The target is virulence-associated protein a, from Hyphomicrobiales.

Target sequence: MKNYIAIHPGEILREEYLKEYALSAYALAKALNVPRTRIERIVAENSRITPDTALRLASFFDTTAEFWLNMQAAYDVSVLQAEKADEFSKISKFECRV

Starting nanobody, numbered sequentially along the chain: QVKLQESGGGLVQPGGSLRLSCASSVPVSRLIVVGWYRQAPGKQRELVAGIRRSGETNYADSVKGRFTISRDDAKNTVFLQMNSLTTEDTAVYYCNAFLFEGGRLLNYWGQGTQVTVSS

Backbone model:
Amino acid sequence: MKNYIAIHPGEILREEYLKEYALSAYALAKALNVPRTRIERIVAENSRITPDTALRLASFFDTTAEFWLNMQAAYDVSVLQAEKADEFSKISKFECRV
Amino acid sequence: QVKLQESGGGLVQPGGSLRLSCASSVPVSRLIVVGWYRQAPGKQRELVAGIRRSGETNYADSVKGRFTISRDDAKNTVFLQMNSLTTEDTAVYYCNAFLFEGGRLLNYWGQGTQVTVSS
Repeated sequence: MKNYIAIHPGEILREEYLKEYALSAYALAKALNVPRTRIERIVAENSRITPDTALRLASFFDTTAEFWLNMQAAYDVSVLQAEKADEFSKISKFECRV
Repeated sequence: QVKLQESGGGLVQPGGSLRLSCASSVPVSRLIVVGWYRQAPGKQRELVAGIRRSGETNYADSVKGRFTISRDDAKNTVFLQMNSLTTEDTAVYYCNAFLFEGGRLLNYWGQGTQVTVSS
């Protein structure tokens, strides 16, 4: 981890929703009508939150889908910047002539 | 409004040790993750170590094996134990924390504490 801490949306789902409401990943998967493994992988931080999952979470927890998707995008950017910093630093800035 | 206050910085000889403290105005057990960052003159701020609410820790490669982050819920404080210090560790060290509250992910920084490693 080179520049900053990354927060996977699965950490928020697990620590701030499931633990807070005393819900298992199994109970959530049942409530969302999705396979148990989908939720298990997300809360283990081994899978992304897709738009489909974000919409289901938004309906169940009364959030927006964008809440989950924006956290996922921020996490993905953080990971890629940490993993590929050298690659991205080689891209020259566009020079707009004044 | 979370307030973070670093302490424990100072002057130390190469090979020496320091322990930094980050005191929090809210229970540290509620913070999603606490990180120690450092910034040397003329350099970008870099992550040194982090500790998650779960207890999971992570370290920059440059400090792995020499630095240890820990959390003491009773003292409401996060510590950074720094051993085997070198001049390359000279920097201002900052505490940073994320709190999830009211459906929002909030980020807070401390003011920093100077660490100087000099022979």

All structures and binding effects here are predicted in silico, not measured.

The first step, F98I in the nanobody's CDR3, leaves predicted affinity about level. Either side chain rests against I7, in the target's N-terminal loop, so a smaller hydrophobe seems adequate in this setting. The starting design remains the best so far.

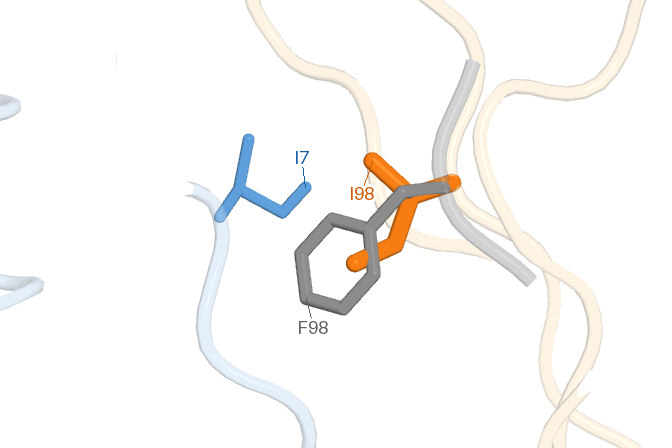
F98I beside target I7, with the old side chain gray, the new one orange and target residues blue. These views use one predicted model apiece and draw its polar contacts as dashes; the text follows the consensus of the predictions, so the two can differ.

E56R, in CDR2, gives a predicted gain and is carried forward. The glutamate has no stable partner, while arginine forms a salt bridge with target E45. Putting a positive charge near that acidic loop residue probably helps. The binder's framework L47 also gains a backbone hydrogen bond with target N3.

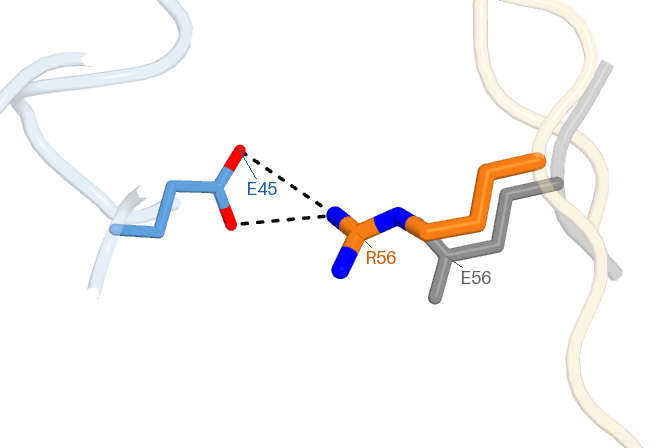
E56R with target E45.

G103L, in CDR3, makes little difference in silico and is set aside. Glycine only grazes target F67, whereas leucine lies against both F67 and T63. However, binder I32 loses touch with target E11 and I12, and binder Y37 with target I5, which may cancel the benefit.

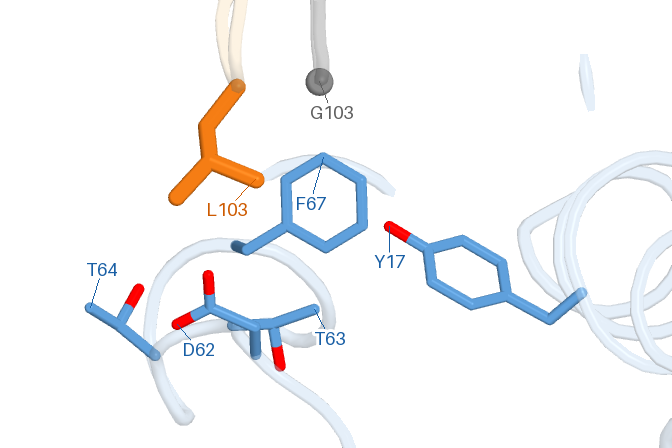
G103L among target Y17, T63 and F67.

With R53K, in CDR2, predicted affinity rises, and the best design so far now carries E56R+R53K. Arginine pairs with target E16 and E20, while lysine pairs with E16 alone. A positive charge still faces this acidic patch, but the contacts don't explain why lysine does better.

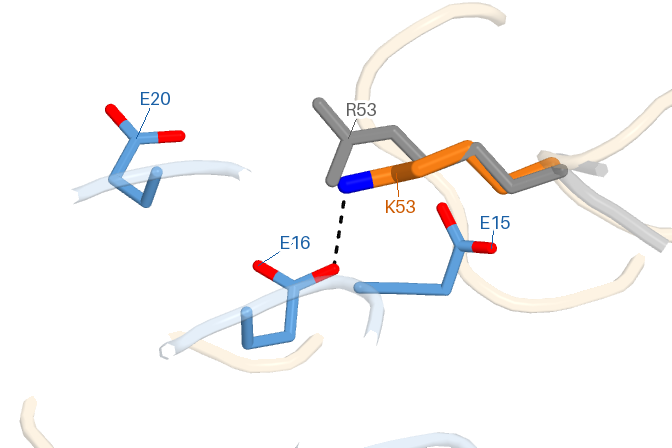
R53K near target E15, E16 and E20.

V33W, in CDR1, brings a large predicted loss. Valine nestles against target I5 and I7, but tryptophan meets only I5, and the binder's framework residues Y37 and L47 both lose their contact with I5. The big ring probably crowds the target loop out of its seat.

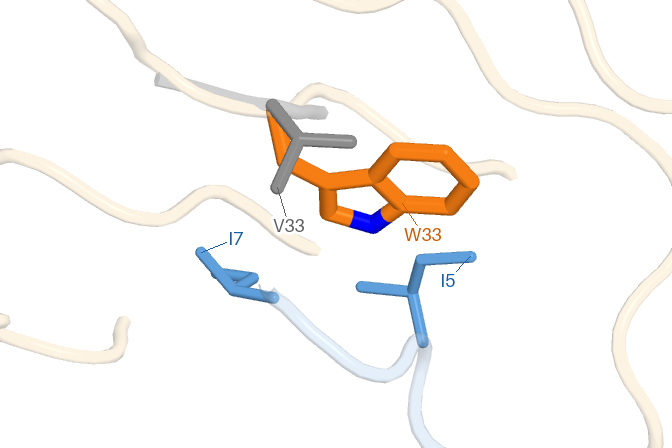
V33W against target I5 and I7.

F98I, tried now on the E56R+R53K design, is disfavored by the calculation. Here phenylalanine reaches target I5 as well as I7, while isoleucine reaches only I7. Binder V33 and L105 also lose I7. The ring seems to support this hydrophobic cluster in the updated design, so a substitution that is neutral in one background can cost something in another.

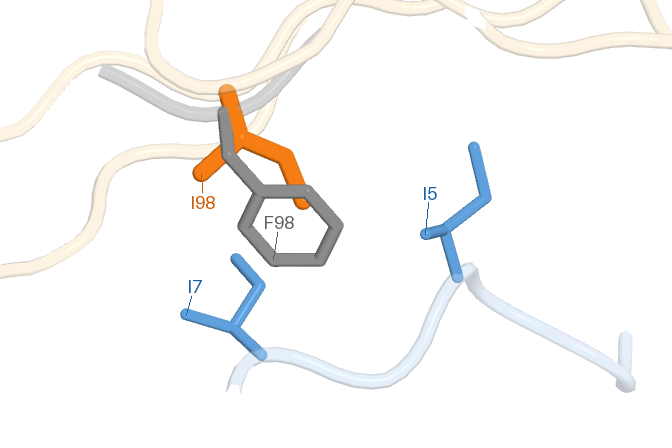
F98I with target I5 and I7.

The next step, F100L in CDR3, is predicted to bind worse. Phenylalanine spans target I12, E16, Y17 and F67, all on helices. Leucine keeps E16 and F67 but gives up I12 and Y17, suggesting that it fills this patch less completely.

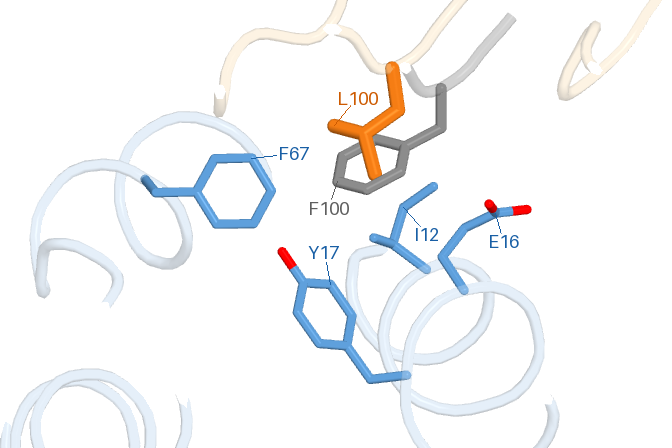
F100L among target I12, E16, Y17 and F67.

I32W+V33I+V34L+S54Y underperforms badly in silico. The variant has no reliable docked arrangement, so its contacts can't be read. Every substitution adds bulk, including at CDR1 positions 32 and 33, which already sit against target I12 and I7 respectively. Crowding is plausible, but no single substitution can be blamed.

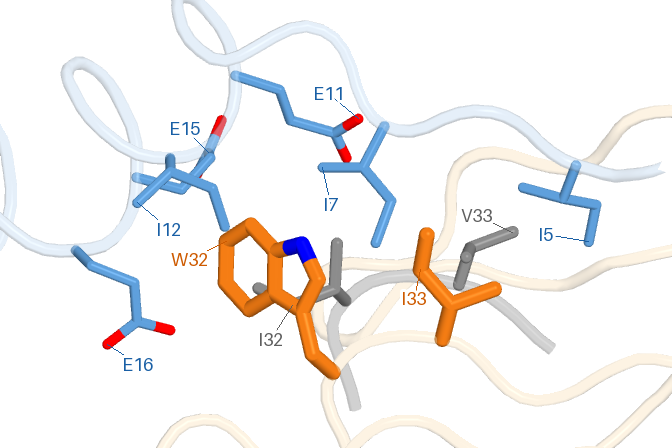
I32W and V33I near target I5, I7, I12 and E16.

For V33P+S54T+F98Y+L105Y, predicted affinity falls sharply, and the model cannot place the binder with confidence. The original V33, F98 and L105 all touch target I7. Proline restricts the backbone and the tyrosines bring hydroxyls toward a nonpolar cluster, though their separate effects are unknown.

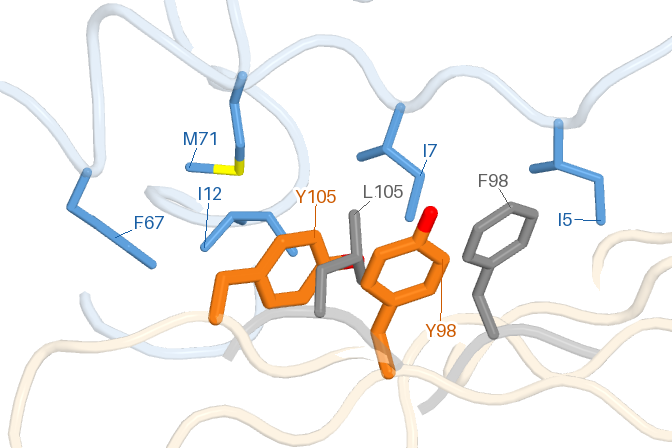
L105Y and F98Y near target I5, I7, I12, F67 and M71.

G103Y is strongly disfavored by the calculation. Tyrosine reaches target T63 and F67, just as leucine does, but the binder's nearby F100 loses target E16 and Y17 and picks up M71. Since leucine is tolerated here, the likely trouble is a larger, rigid ring displacing its neighbor.

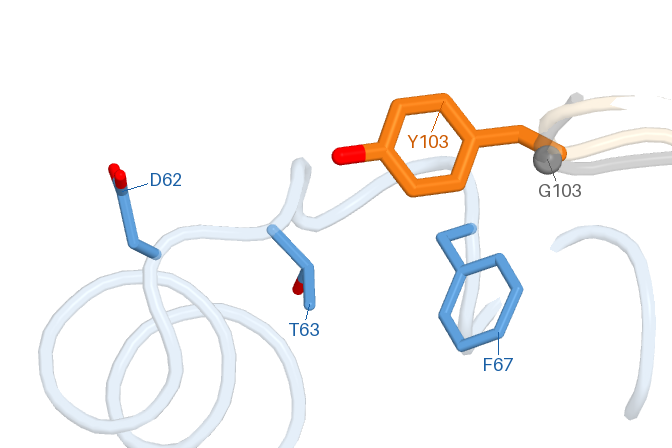
G103Y with target D62, T63 and F67, the old binder overlaid on the new pose.

R52T, in CDR2, produces a large predicted loss. Arginine forms a salt bridge with target E11 and a hydrogen bond to the backbone of target A6, linking a helix and the N-terminal loop. Threonine still touches E11 and hydrogen-bonds to it, but loses the charge pairing and the A6 bond. Both length and charge appear to matter.

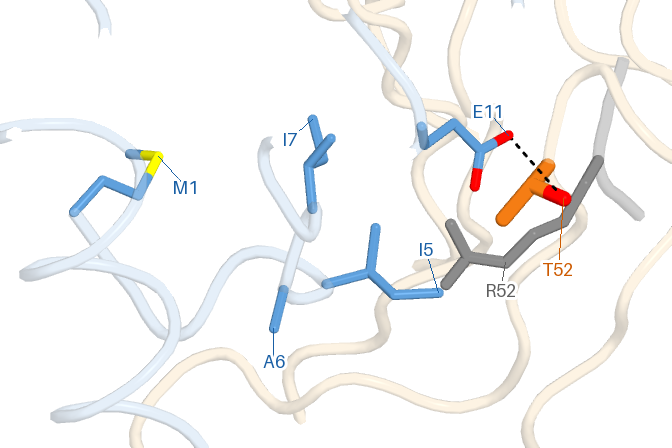
R52T near target A6, I7 and E11.

L105K, in CDR3, is predicted to bind much worse. Leucine leans on target I7, whereas lysine finds no lasting partner. The binder shifts, and its R52 loses the bond to target A6. A charged side chain is probably a poor match for this nonpolar spot.

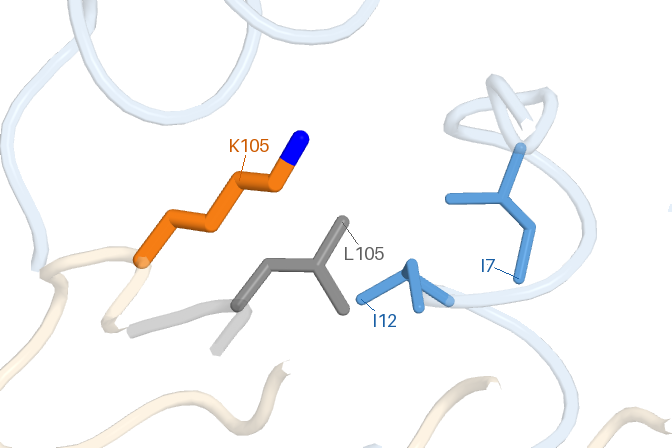
L105K beside target I7 and I12.

With I32Y+G35M+R52L+R56H, predicted affinity drops steeply and no trustworthy complex emerges. The set removes the arginines that pair with target E11 and E45, and adds bulk at position 32 and at G35, which skims target I5. Losing R52 is a reasonable suspect given R52T, but it isn't isolated here.

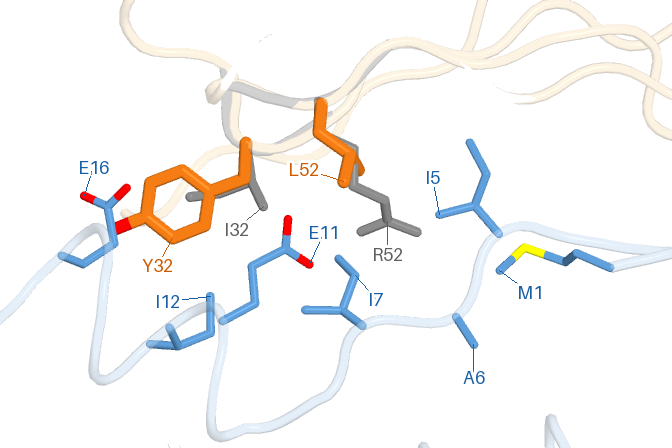
R52L and I32Y near target A6, E11, I12 and E16, the variant overlaid on the earlier design's pose.

F100I underperforms in silico. Isoleucine keeps target I12, E16 and F67 but misses Y17. Leucine misses Y17 too, so the aromatic ring's reach to that residue may be what both single substitutions lack.

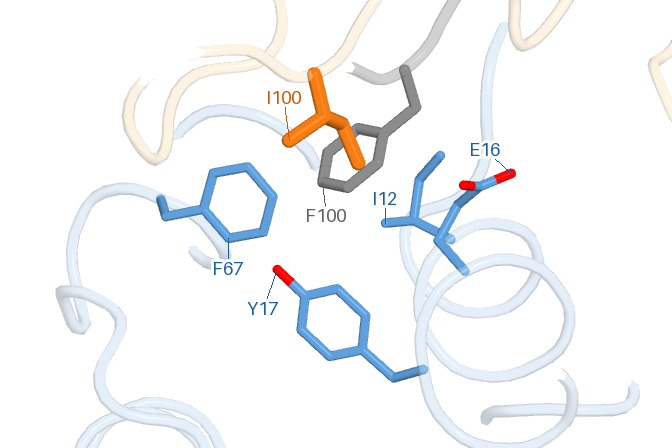
F100I among target I12, E16, Y17 and F67.

I32K, in CDR1, comes out as a large predicted loss. Isoleucine sits against target I12 and E16. Lysine keeps I12 and makes salt bridges with E11 and E16, but the binder moves and its K53 loses the bridge to E16. The new charge may simply compete for acids that R52 and K53 already serve, so extra salt bridges need not be a net benefit.

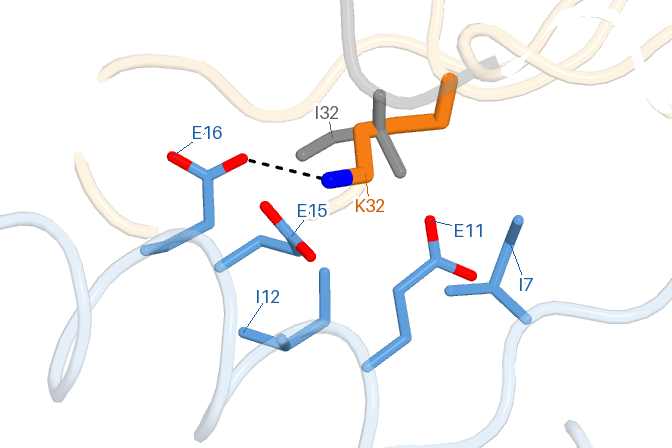
I32K near target E11, I12 and E16.

The calculation heavily disfavors R52Y+K53L+F100L+L105F, and the binder's placement is too uncertain to interpret. The set strips away the positive charges facing target E11 and E16 while reshaping the hydrophobic side of CDR3. Lost charge pairing could contribute, though the effects can't be separated.

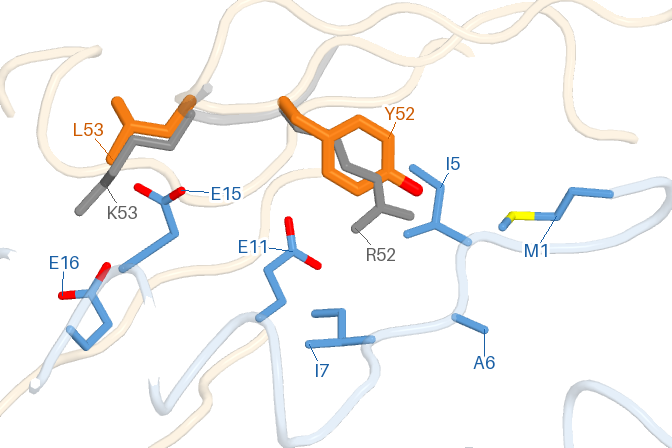
R52Y and K53L near target A6, E11 and E16, the variant overlaid on the earlier design's pose.

With L105Y alone, predicted affinity falls. Tyrosine keeps leucine's contact with target I7 and adds I12 and M71, so the contacts don't account for the result. One possibility is that a polar hydroxyl is unwelcome among these nonpolar residues, which would agree with the lysine result.

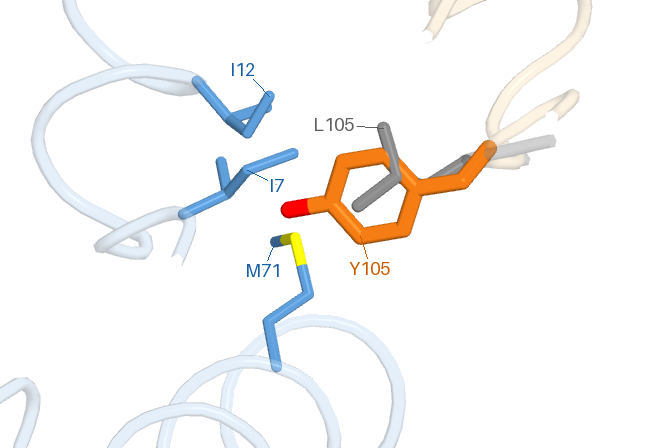
L105Y with target I7, I12 and M71.

I32M+S54R+F100Y+L105K is predicted to bind far worse, with no dependable binding geometry. It alters the side chains facing target I7, I12 and F67, and adds a charge near target E15. L105K is very costly by itself, so it could explain the result, and little can be said about the others.

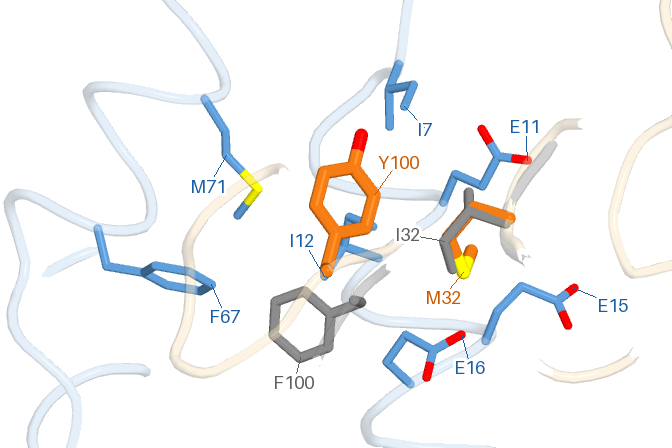
F100Y and I32M near target I12, E16 and F67, the variant overlaid on the earlier design's pose.

I32V+N58E+F100L+G103L outperforms the best design so far in silico and is kept. In CDR2, N58 has no regular partner, while E58 forms a salt bridge with target K2. V32 retains target I12 and trades E16 for I7. L100 touches target E16 and F67, and L103 covers T63 and F67.

On its own F100L is a predicted loss, and G103L is neutral in an earlier background. The leucines may work better together around F67, or the new salt bridge or the valine may outweigh a cost. This step can't distinguish those explanations.

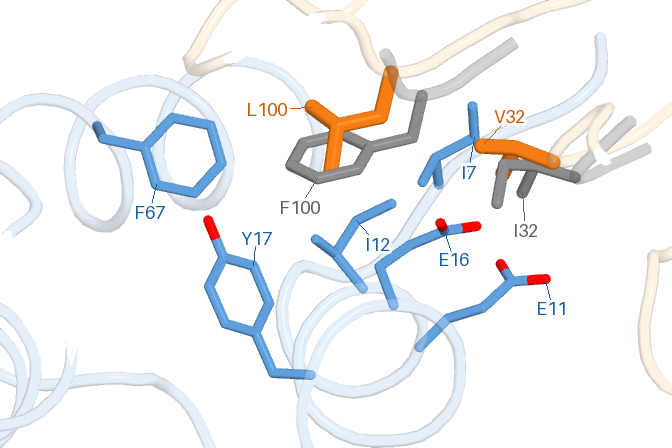
F100L and I32V among target I7, I12, E16 and F67.

The best design overall is therefore I32V+R53K+E56R+N58E+F100L+G103L. It is predicted to bind far better than the starting nanobody, with a confidently modelled interface.

Final sequence: QVKLQESGGGLVQPGGSLRLSCASSVPVSRLVVVGWYRQAPGKQRELVAGIRKSGRTEYADSVKGRFTISRDDAKNTVFLQMNSLTTEDTAVYYCNAFLLEGLRLLNYWGQGTQVTVSS

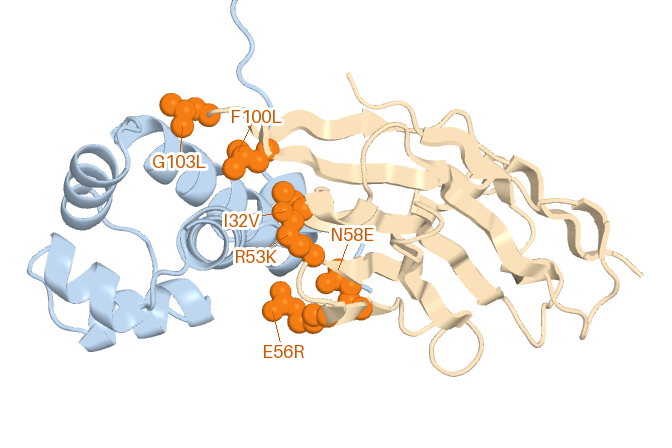
The final complex, with the target pale blue, the binder pale orange and side chains that differ from the start as orange spheres.

For this target, the predictions favor a snug nonpolar surface around its I5, I7 and I12. On the binder, that means compact hydrophobes at 32 and 33, phenylalanine at 98 and leucine at 105, with framework Y37 and L47 lying along the target's N-terminal loop. Target F67 takes hydrophobic side chains from binder positions 100 and 103. Phenylalanine is preferred at 100 when that position changes alone, while leucines at both work in the final combination.

Around that core, the calculations favor charges that each have their own partner: binder R52 for target E11 and the A6 backbone, K53 for E16, and R56 for E45. Binder E58 opposite target K2 fits the pattern, though it is never tested alone. They disfavor shortening R52, lysine at 32 or 105, and bulky aromatics at 33, 103 or 105, even where the new side chain adds contacts.